# Minibinder mutations against a TetR family regulator

The target is a bacterial regulatory protein of the TetR family from Planctomycetes bacterium Pla133.

Target sequence: MPPAGWGCLDFRTRVLAQRVSAAPRALSMPRPRLDDSDLLTALEGIFRTHGFEGASVGRLVEATGLQRASLYHRFPGGKAQMATAVLTALHQGLVAQILAPLSGDGDLTSRVRAVAGRIDAFYAGGQRPCAIDTLSLGQPTQEVAAAIADTVETLVAGLAGAAREAGATPAAARRRAEEAFVRVEGALVLARASGETRAFKRVIKGLPALLVEGRVEL

Starting minibinder sequence: MISEEEILRKISEYLLKKLGEGAEILAIRMKELSEDIVDVGVVSRFKGLIFLLTVRAIRDEKGEVTLRRLAVPYIYKDENVEEKAKEFFEEFDE

Predicted structure:
């Protein structure tokens, strides 16, 4: 049933109420399952640590606990398929876990602080490298490159949404969100190089001021 | 011509992959560029958030349709959706 009260839309628009769900399929061959979180977590760890090209078959086998034949049975498309599966899971987790507080109750600053806390936890307080960053190195396939871009753009769009809710113009909101992303990623590089997470913690603490108030200084 | 039904199926597959079970398509607007290329503005809902997406549906020589996202999505809290959809579709028409 289309939502009532959509009278501001014109005849060129199709108003729907269509839920998205997985269609049943005839069982034939095992397929990679995105809900196999232990497997995808192990693969993510290797890609996060070693990048796409450094994720050797030996490392993938060791991390997953699967024999080579079993691993490639689950991922017939090889490393590229594994990387895109990891990026798909990261994208879904980004929306479901990191951006989720934006939909919650409370004032905007508190919701943005909660998002910042989710980012902090995701990167283990600055100790964990960014899989998106490591997977972007080298020459990723077109499929992997598109998945990386999609995930980054979704994070930036979510942060920009918070800035727009605070009253920023679309252009200003985009700039604040990009700045936030740059600061988080740069702080992760600093933490890796220095062994100290002080800059990362400062960036996290400053995210509400940046996104909600537009304050550039920390 | 790419049918509306096939476009909706491909959008559903896209949203399931990117968001997960429980996403909703609330509204679409289509802009036909050719018999094989259609741009689609999509208003969707997932877990209290509204996602405003611009995608391009392309049919290849073998008749297979794929989607490509054309622009950074807008993401909002699930409030004032009609107004946000109107503004989005006005931008989409440009």
């Amino acid at each position: 049933m289309p939502p009532a009260g959509w009278g501001c839309l014109d005849f060129r628009t199709r108003v729907l109420a269509q839920r998205v769900s997985a269609a049943p399929r005839a069982l034939s061959m095992p397929r990679p399952r995105l809900d196999d979180s232990d497997l995808l977590t192990a693969l993510e760890g290797i890609f996060r640590t070693h990048g796409f090209e450094g994720a050797s078959v030996g490392r993938l086998v060791e991390a997953t606990g699967l024999q080579r034949a079993s691993l490639y049975h689950r991922f017939p498309g090889g490393k590229a398929q594994m990387a895109t599966a990891v990026l798909t899971a990261l994208h879904q987790g980004l929306v479901a876990q990191i951006l989720a507080p934006l939909s919650g109750d409370g004032d905007l600053t508190s919701r943005v602080r909660a998002v910042a806390g989710r980012i902090d936890a995701f990167y283990a307080g600055g100790q964990r490298p960014c899989a998106i960053d490591t997977l972007s190195l080298g020459q990723p396939t077109q499929e992997v490159a598109a998945a990386i871009a999609d995930t980054v753009e979704t994070l930036v769009a979510g942060l920009a949404g918070a800035a727009r809710e605070a009253g920023a113009t679309p252009a200003a909101a985009r700039r604040r969100a990009e700045e936030a992303f740059v600061r988080v990623e740069g702080a992760l590089v600093l933490a890796r190089a220095s062994g100290e997470t002080r800059a990362f913690k400062r960036v996290i603490k400053g995210l509400p001021a940046l996104l909600v108030e537009g304050r550039v200084e920390l | 011509m790419i049918s509306e039904e096939e476009i909706l199926r491909k959008i559903s597959e896209y949203l399931l992959k990117k968001l997960g079970e429980g996403a909703e398509i609330l509204a679409i607007r289509m802009k036909e560029l050719s018999e094989d290329i259609v741009d689609v503005g999509v208003v969707s809902r997932f877990k209290g958030l509204i996602f405003l997406l611009t995608v391009r549906a392309i049919r290849d020589e073998k008749g297979e349709v794929t989607l490509r996202r054309l622009a950074v999505p807008y993401i909002y809290k699930d409030e004032n959706v009609e107004e946000k959809a109107k503004e989005f579709f006005e931008e989409f028409d440009e």

All structures and outcomes here were predicted by computer, and none has been confirmed by experiment.

## Design 1: p.Ile25Leu/p.Glu83Thr

With p.Ile25Leu/p.Glu83Thr, the binder was predicted to bind much more weakly than the starting design, and could not be placed reliably. Ile25, in its first strand, had paired backbones with target Gln18 and rested against target Val20, while Glu83 had no stable contact. Isoleucine's β-branched shape suits strands, which may explain why leucine was a poor substitute.

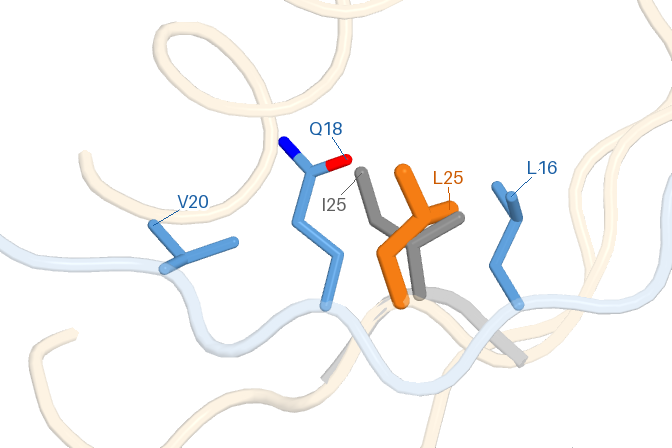
The p.Ile25Leu variant overlaid on the earlier pose, with the old side chain gray, the new one orange, and target Leu16, Gln18 and Val20 blue. Each close-up shows one of several predicted models, with close polar atoms joined by dashes; some don't hold up in repeat predictions, and the text doesn't count them.

## Design 2: p.Tyr14Ile/p.Tyr74Phe

Predicted binding improved greatly with p.Tyr14Ile/p.Tyr74Phe, making this the best design so far. In the binder's fifth strand, Tyr74 had leaned only on target Arg164, whereas Phe74 nestled among target Ala160, Gly161, Arg164, Pro170 and Arg174. Losing the hydroxyl probably let the ring settle onto this partly nonpolar patch. Binder position 14 merely gave up a faint contact with target Asp150, though its contribution was not isolated.

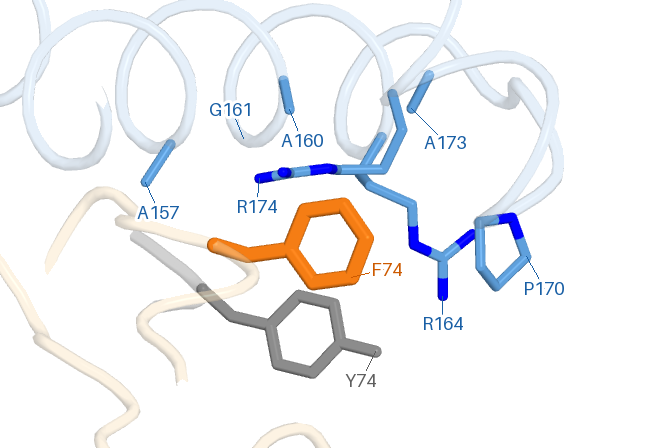
The p.Tyr74Phe site with target Ala160, Gly161, Arg164, Pro170 and Arg174.

## Design 3: p.Ser12Gly/p.Glu13Val

Adding p.Ser12Gly/p.Glu13Val left predicted binding essentially unchanged, and neither mutation was kept. In the binder's first helix, Gly12 lost serine's hydrogen bond to target Gln18 and only grazed target Val20. Val13 lost a marginal contact with target Ala26. These interactions appear dispensable.

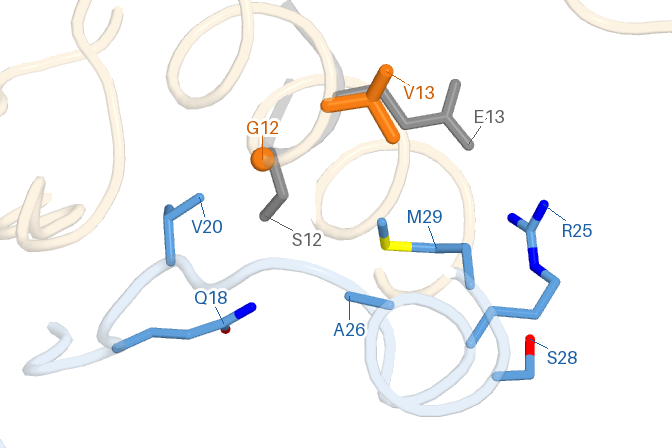
The p.Ser12Gly/p.Glu13Val sites near target Gln18, Val20 and Ala26.

## Design 4: p.Glu4Val/p.Glu24Lys

The p.Glu4Val/p.Glu24Lys design was predicted to bind worse than the best design so far. Binder Val4, in the first helix, still touched target Arg14 but could not form glutamate's salt bridge. In the first strand, Lys24 met target Ala17, where Glu24 had lain against target Arg19. Both mutations removed negative charge beside an arginine, a plausible cause of the decline.

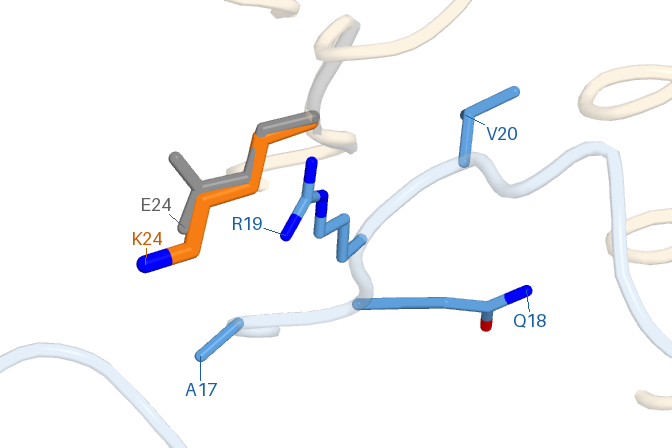
The p.Glu24Lys site beside target Ala17, Gln18, Arg19 and Val20.

## Design 5: p.Ile25Asn/p.Ile75Ser

Predicted binding fell sharply with p.Ile25Asn/p.Ile75Ser, and no dependable complex emerged. Binder Ile25 had paired with the backbone of target Gln18. Ile75, in the fifth strand, had bonded to the backbone of target Ala157 and also covered target Thr154 and Gly158. Polar replacements probably supported these strand contacts less well.

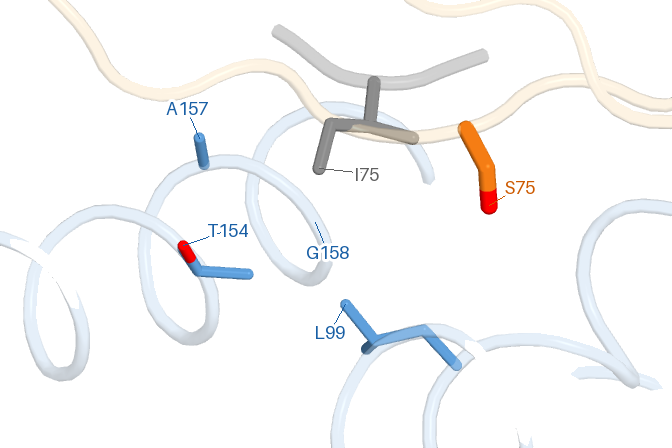
The p.Ile75Ser site with target Leu99, Thr154, Ala157 and Gly158.

## Design 6: p.Leu16Pro/p.Tyr76Asn

The p.Leu16Pro/p.Tyr76Asn design was far inferior by the score, with an uncertain binding position. Binder Leu16 had lain against target Val20, Ser21 and Ala22, and Tyr76 had covered target Gly161 and hydrogen-bonded to target Arg164. Proline may have disrupted the first helix, while asparagine lacks tyrosine's reach and flat surface.

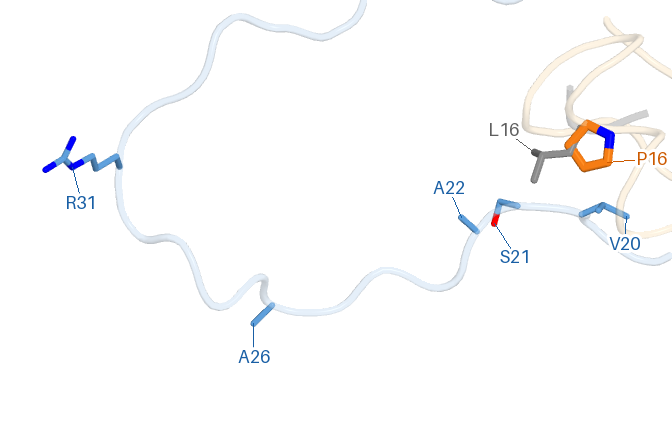
The p.Leu16Pro site near target Val20, Ser21 and Ala22.

## Design 7: p.Leu19Glu/p.Phe89Ser

After p.Leu19Glu/p.Phe89Ser, the binder was predicted to bind much worse. Its first helix lost the contact between Leu19 and target Val95, a poor partner for a charged glutamate. In its second helix, Phe89 had rested on target Thr13, but Ser89 only brushed target Trp6. Binder Glu4 and Leu8 also lost contacts, suggesting wider loosening.

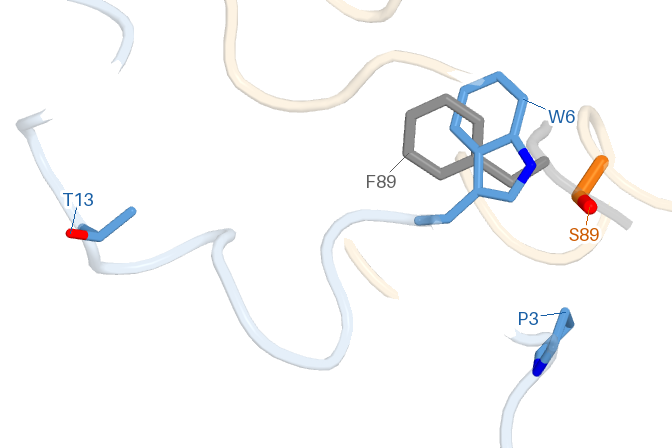
The p.Phe89Ser site with target Pro3, Trp6 and Thr13.

## Design 8: p.Leu15Trp/p.Glu87Asp

Predicted binding was greatly reduced by p.Leu15Trp/p.Glu87Asp. In the binder's first helix, Leu15 had touched target Val20, but the bulkier Trp15 met target His91, and binder Ile25 lost its backbone bond to target Gln18. In the second helix, Asp87 lacked glutamate's salt bridge to target Arg164, perhaps because it was too short.

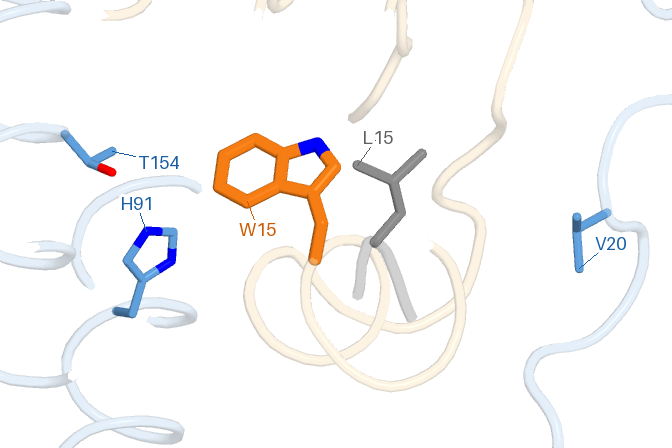
The p.Leu15Trp site with target Val20, His91 and Thr154.

## Design 9: p.Lys18Arg/p.Val72His

With p.Lys18Arg/p.Val72His, the binder was predicted to bind more tightly and became the best design so far. Its Arg18 kept lysine's contacts with target His91 and salt bridge to target Asp150, and added a hydrogen bond to target Thr154. Arginine's broad guanidinium group can serve several partners at once. In a binder loop, His72 stayed on target Ala157 and traded valine's contacts with target Glu153 for one with Thr154. Either mutation could have supplied the gain.

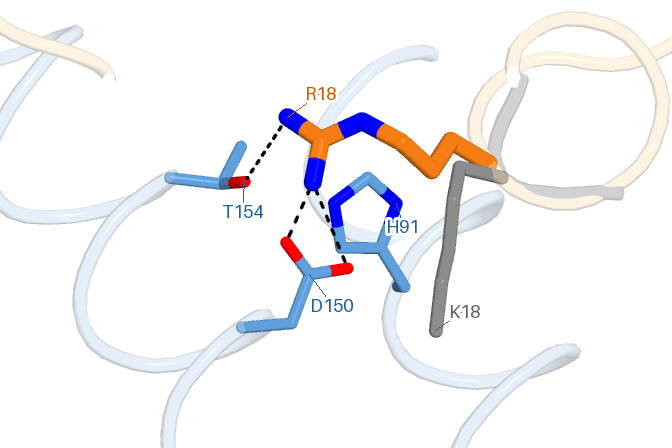
The p.Lys18Arg site with target His91, Asp150 and Thr154.

## Design 10: p.Pro73Ala/p.Glu82Pro

The p.Pro73Ala/p.Glu82Pro design was predicted to bind far more weakly than the best design so far. Binder Pro73 had made a backbone hydrogen bond to target Arg174, which Ala73 lost, perhaps because the loop became more flexible. Binder Pro82 still touched target Gly5 and Trp6, though it may have strained the second helix.

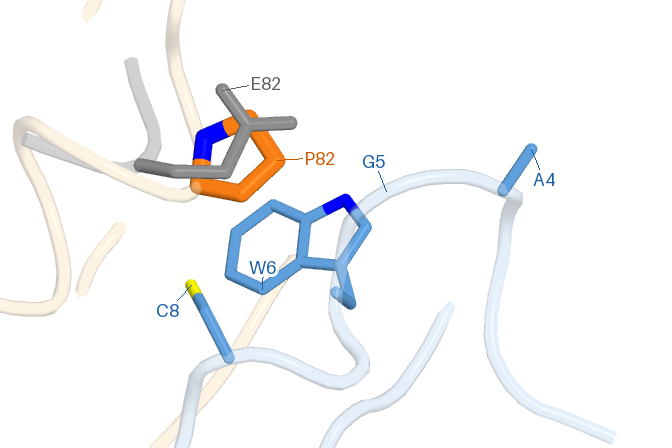
The p.Glu82Pro site with target Ala4, Gly5, Trp6 and Cys8.

## Design 11: p.Arg18Ser/p.Phe74Tyr

Combining p.Arg18Ser/p.Phe74Tyr cut predicted binding steeply. Binder Ser18 lost the salt bridge to target Asp150 and the hydrogen bonds to target His91 and Thr154. Binder Tyr74 retreated to target Arg164 alone, as in the starting design. This fitted the idea that the hydroxyl is unwelcome, although serine's losses could also explain the drop.

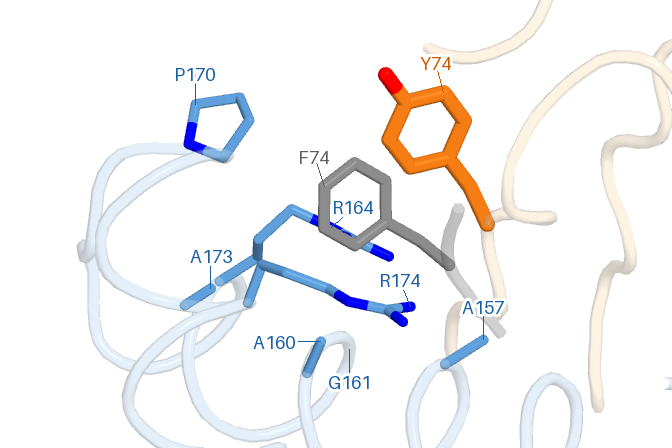
The p.Phe74Tyr site among target Ala160, Gly161, Arg164, Pro170 and Arg174.

## Design 12: p.Glu21Trp/p.Ile25His

The binder carrying p.Glu21Trp/p.Ile25His was much inferior by the score and had no trustworthy placement. Its loop residue Glu21 had hydrogen-bonded to the backbone of target Ala22, while Ile25 had fitted against target Leu16, Gln18 and Val20. Tryptophan cannot accept that bond as glutamate does, and histidine, like leucine and asparagine, lacks isoleucine's β-branch.

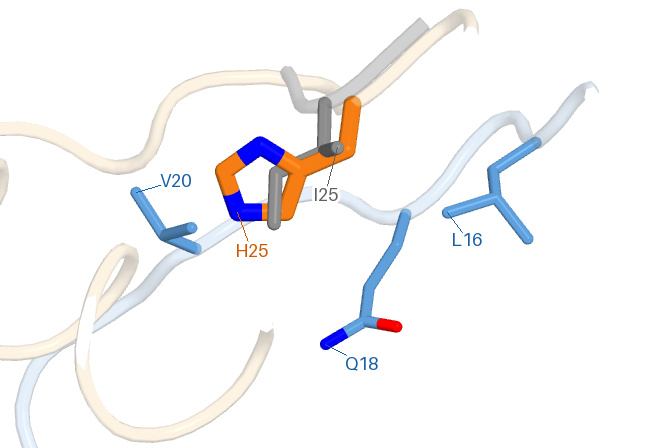
The p.Ile25His variant overlaid on the earlier pose, beside target Leu16, Gln18 and Val20.

## Design 13: p.Arg69Pro/p.Phe74Leu

With p.Arg69Pro/p.Phe74Leu, predicted binding was far weaker and the complex was poorly defined. Arg69, in the binder's fourth strand, had formed salt bridges with target Asp150 and Glu153. Proline removed that charge and may have distorted the strand. Binder Leu74 was still hydrophobic, but probably could not cover the patch as a flat ring did.

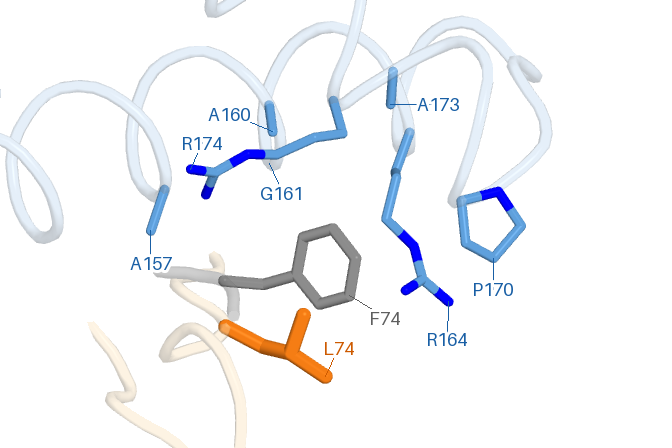
The p.Phe74Leu site among target Ala160, Gly161, Arg164, Pro170 and Arg174.

## Design 14: p.Leu19His/p.Phe74Tyr

The p.Leu19His/p.Phe74Tyr design was predicted to bind substantially worse. Binder His19 kept the contact with target Val95, though with a more polar surface than leucine's. Binder Tyr74 again reached only target Arg164. Seeing this with Arg18 intact strengthened the case for phenylalanine, without ruling out a cost from histidine.

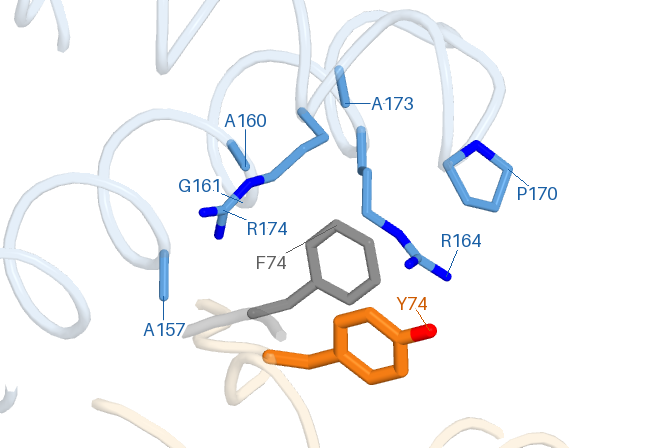
The p.Phe74Tyr site with target Ala157, Ala160, Gly161, Arg164 and Arg174.

## Design 15: p.Lys47Asn/p.Glu82Pro

Predicted binding was reduced with p.Lys47Asn/p.Glu82Pro. In a binder loop, Asn47 gained a backbone hydrogen bond to target Ser103, which lysine had only skimmed, and Pro82 remained against target Gly5 and Trp6. These local contacts do not explain the decline. Elsewhere, binder Gly22 lost its backbone pairing with target Val20, and binder Arg69 its salt bridge to target Glu153.

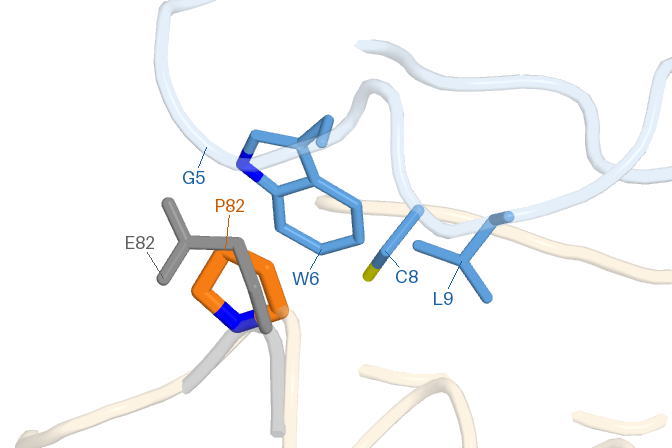
The p.Glu82Pro site with target Gly5, Trp6, Cys8 and Leu9.

## Design 16: p.Arg29Lys/p.Ile75Ala

The p.Arg29Lys/p.Ile75Ala binder was predicted to bind much more weakly. Its Lys29, in the first strand, kept the salt bridge to target Asp10 but lost arginine's hydrogen bond to target Thr13. Its Ala75 held the backbone bond to target Ala157 but no longer covered Ala157 and Gly158. As with serine, a small side chain probably left this surface underfilled.

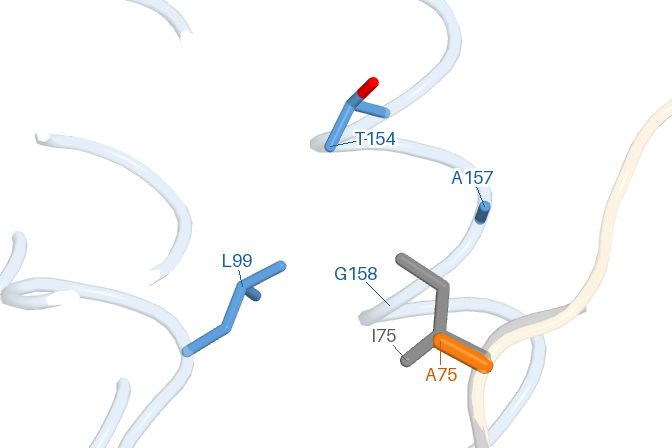
The p.Ile75Ala site with target Leu99, Thr154, Ala157 and Gly158.

## Design 17: p.Leu19Arg/p.Gly22Leu

Predicted binding dropped heavily with p.Leu19Arg/p.Gly22Leu, leaving the binder's position uncertain. Arginine put a charge where binder Leu19 had met target Val95. Binder Gly22 had paired backbones with target Val20 at the start of the first strand, where leucine may have lacked the room or flexibility to fit.

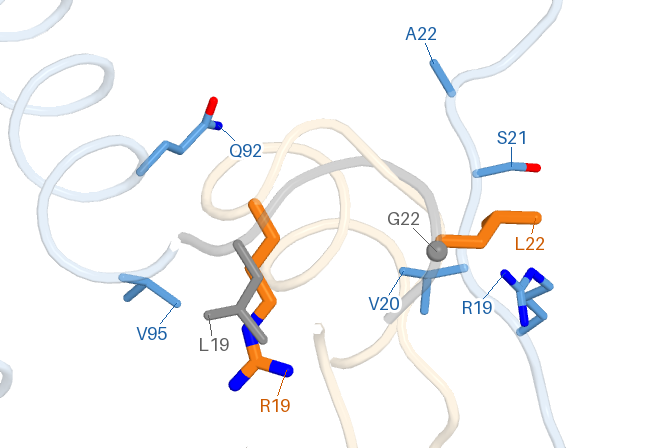
The p.Leu19Arg/p.Gly22Leu variant overlaid on the earlier pose, near target Val20, Ser21, Gln92 and Val95.

## Design 18: p.Leu19Pro/p.Leu26Phe

The p.Leu19Pro/p.Leu26Phe design was far inferior by the score and gave no convincing complex. Proline may have distorted the binder helix facing target Val95. Binder Leu26 had touched target Trp6 and paired backbones with target Leu16, and a larger ring could have crowded that arrangement.

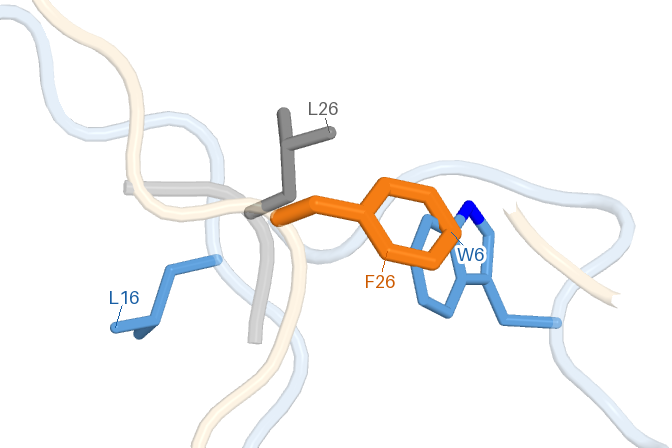
The p.Leu26Phe variant overlaid on the earlier pose, beside target Trp6 and Leu16.

## The final design

Design 9 was the best overall, carrying p.Tyr14Ile/p.Lys18Arg/p.Val72His/p.Tyr74Phe. It was predicted to bind far better than the starting design, with a confidently modelled interface.

Final sequence: MISEEEILRKISEILLKRLGEGAEILAIRMKELSEDIVDVGVVSRFKGLIFLLTVRAIRDEKGEVTLRRLAHPFIYKDENVEEKAKEFFEEFDE

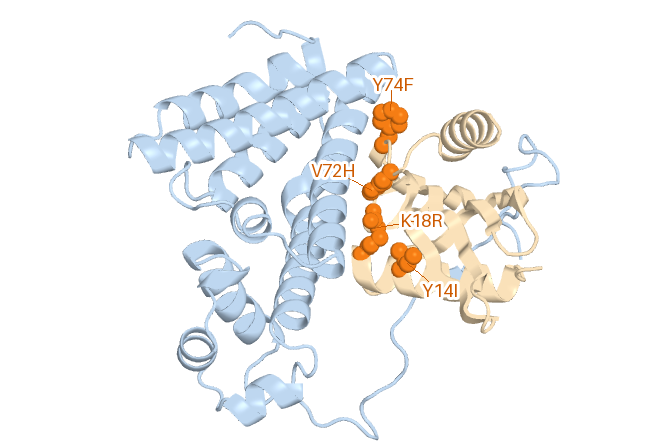
The final complex, with the target pale blue, the binder pale orange and the side chains that differ from the start as orange spheres.

## What this target wants from a binder

Because mutations came in pairs, each preference is an inference. The predictions favor a binder strand, from Gly22 to Ile28, that pairs with the target backbone between Arg14 and Val20. They favor isoleucine at binder position 25 and leucines at 15 and 19, facing target Val20 and Val95.

On the target helix running through Ala157 and Arg164, they favor hydroxyl-free Phe74 on the binder, flanked by a rigid Pro73, a space-filling Ile75 and Tyr76. Binder Arg18 and Arg69 complement target Asp150 and Glu153, with His72 nearby. Binder Glu4 and Glu87 answer target Arg14 and Arg164, and binder Arg29 meets target Asp10.

Binder positions 12 and 13 appear forgiving. The predictions argue against prolines introduced into helices or strands, polar or charged residues at binder positions 19 and 25, smaller side chains at 75, and extra bulk beside the paired strand.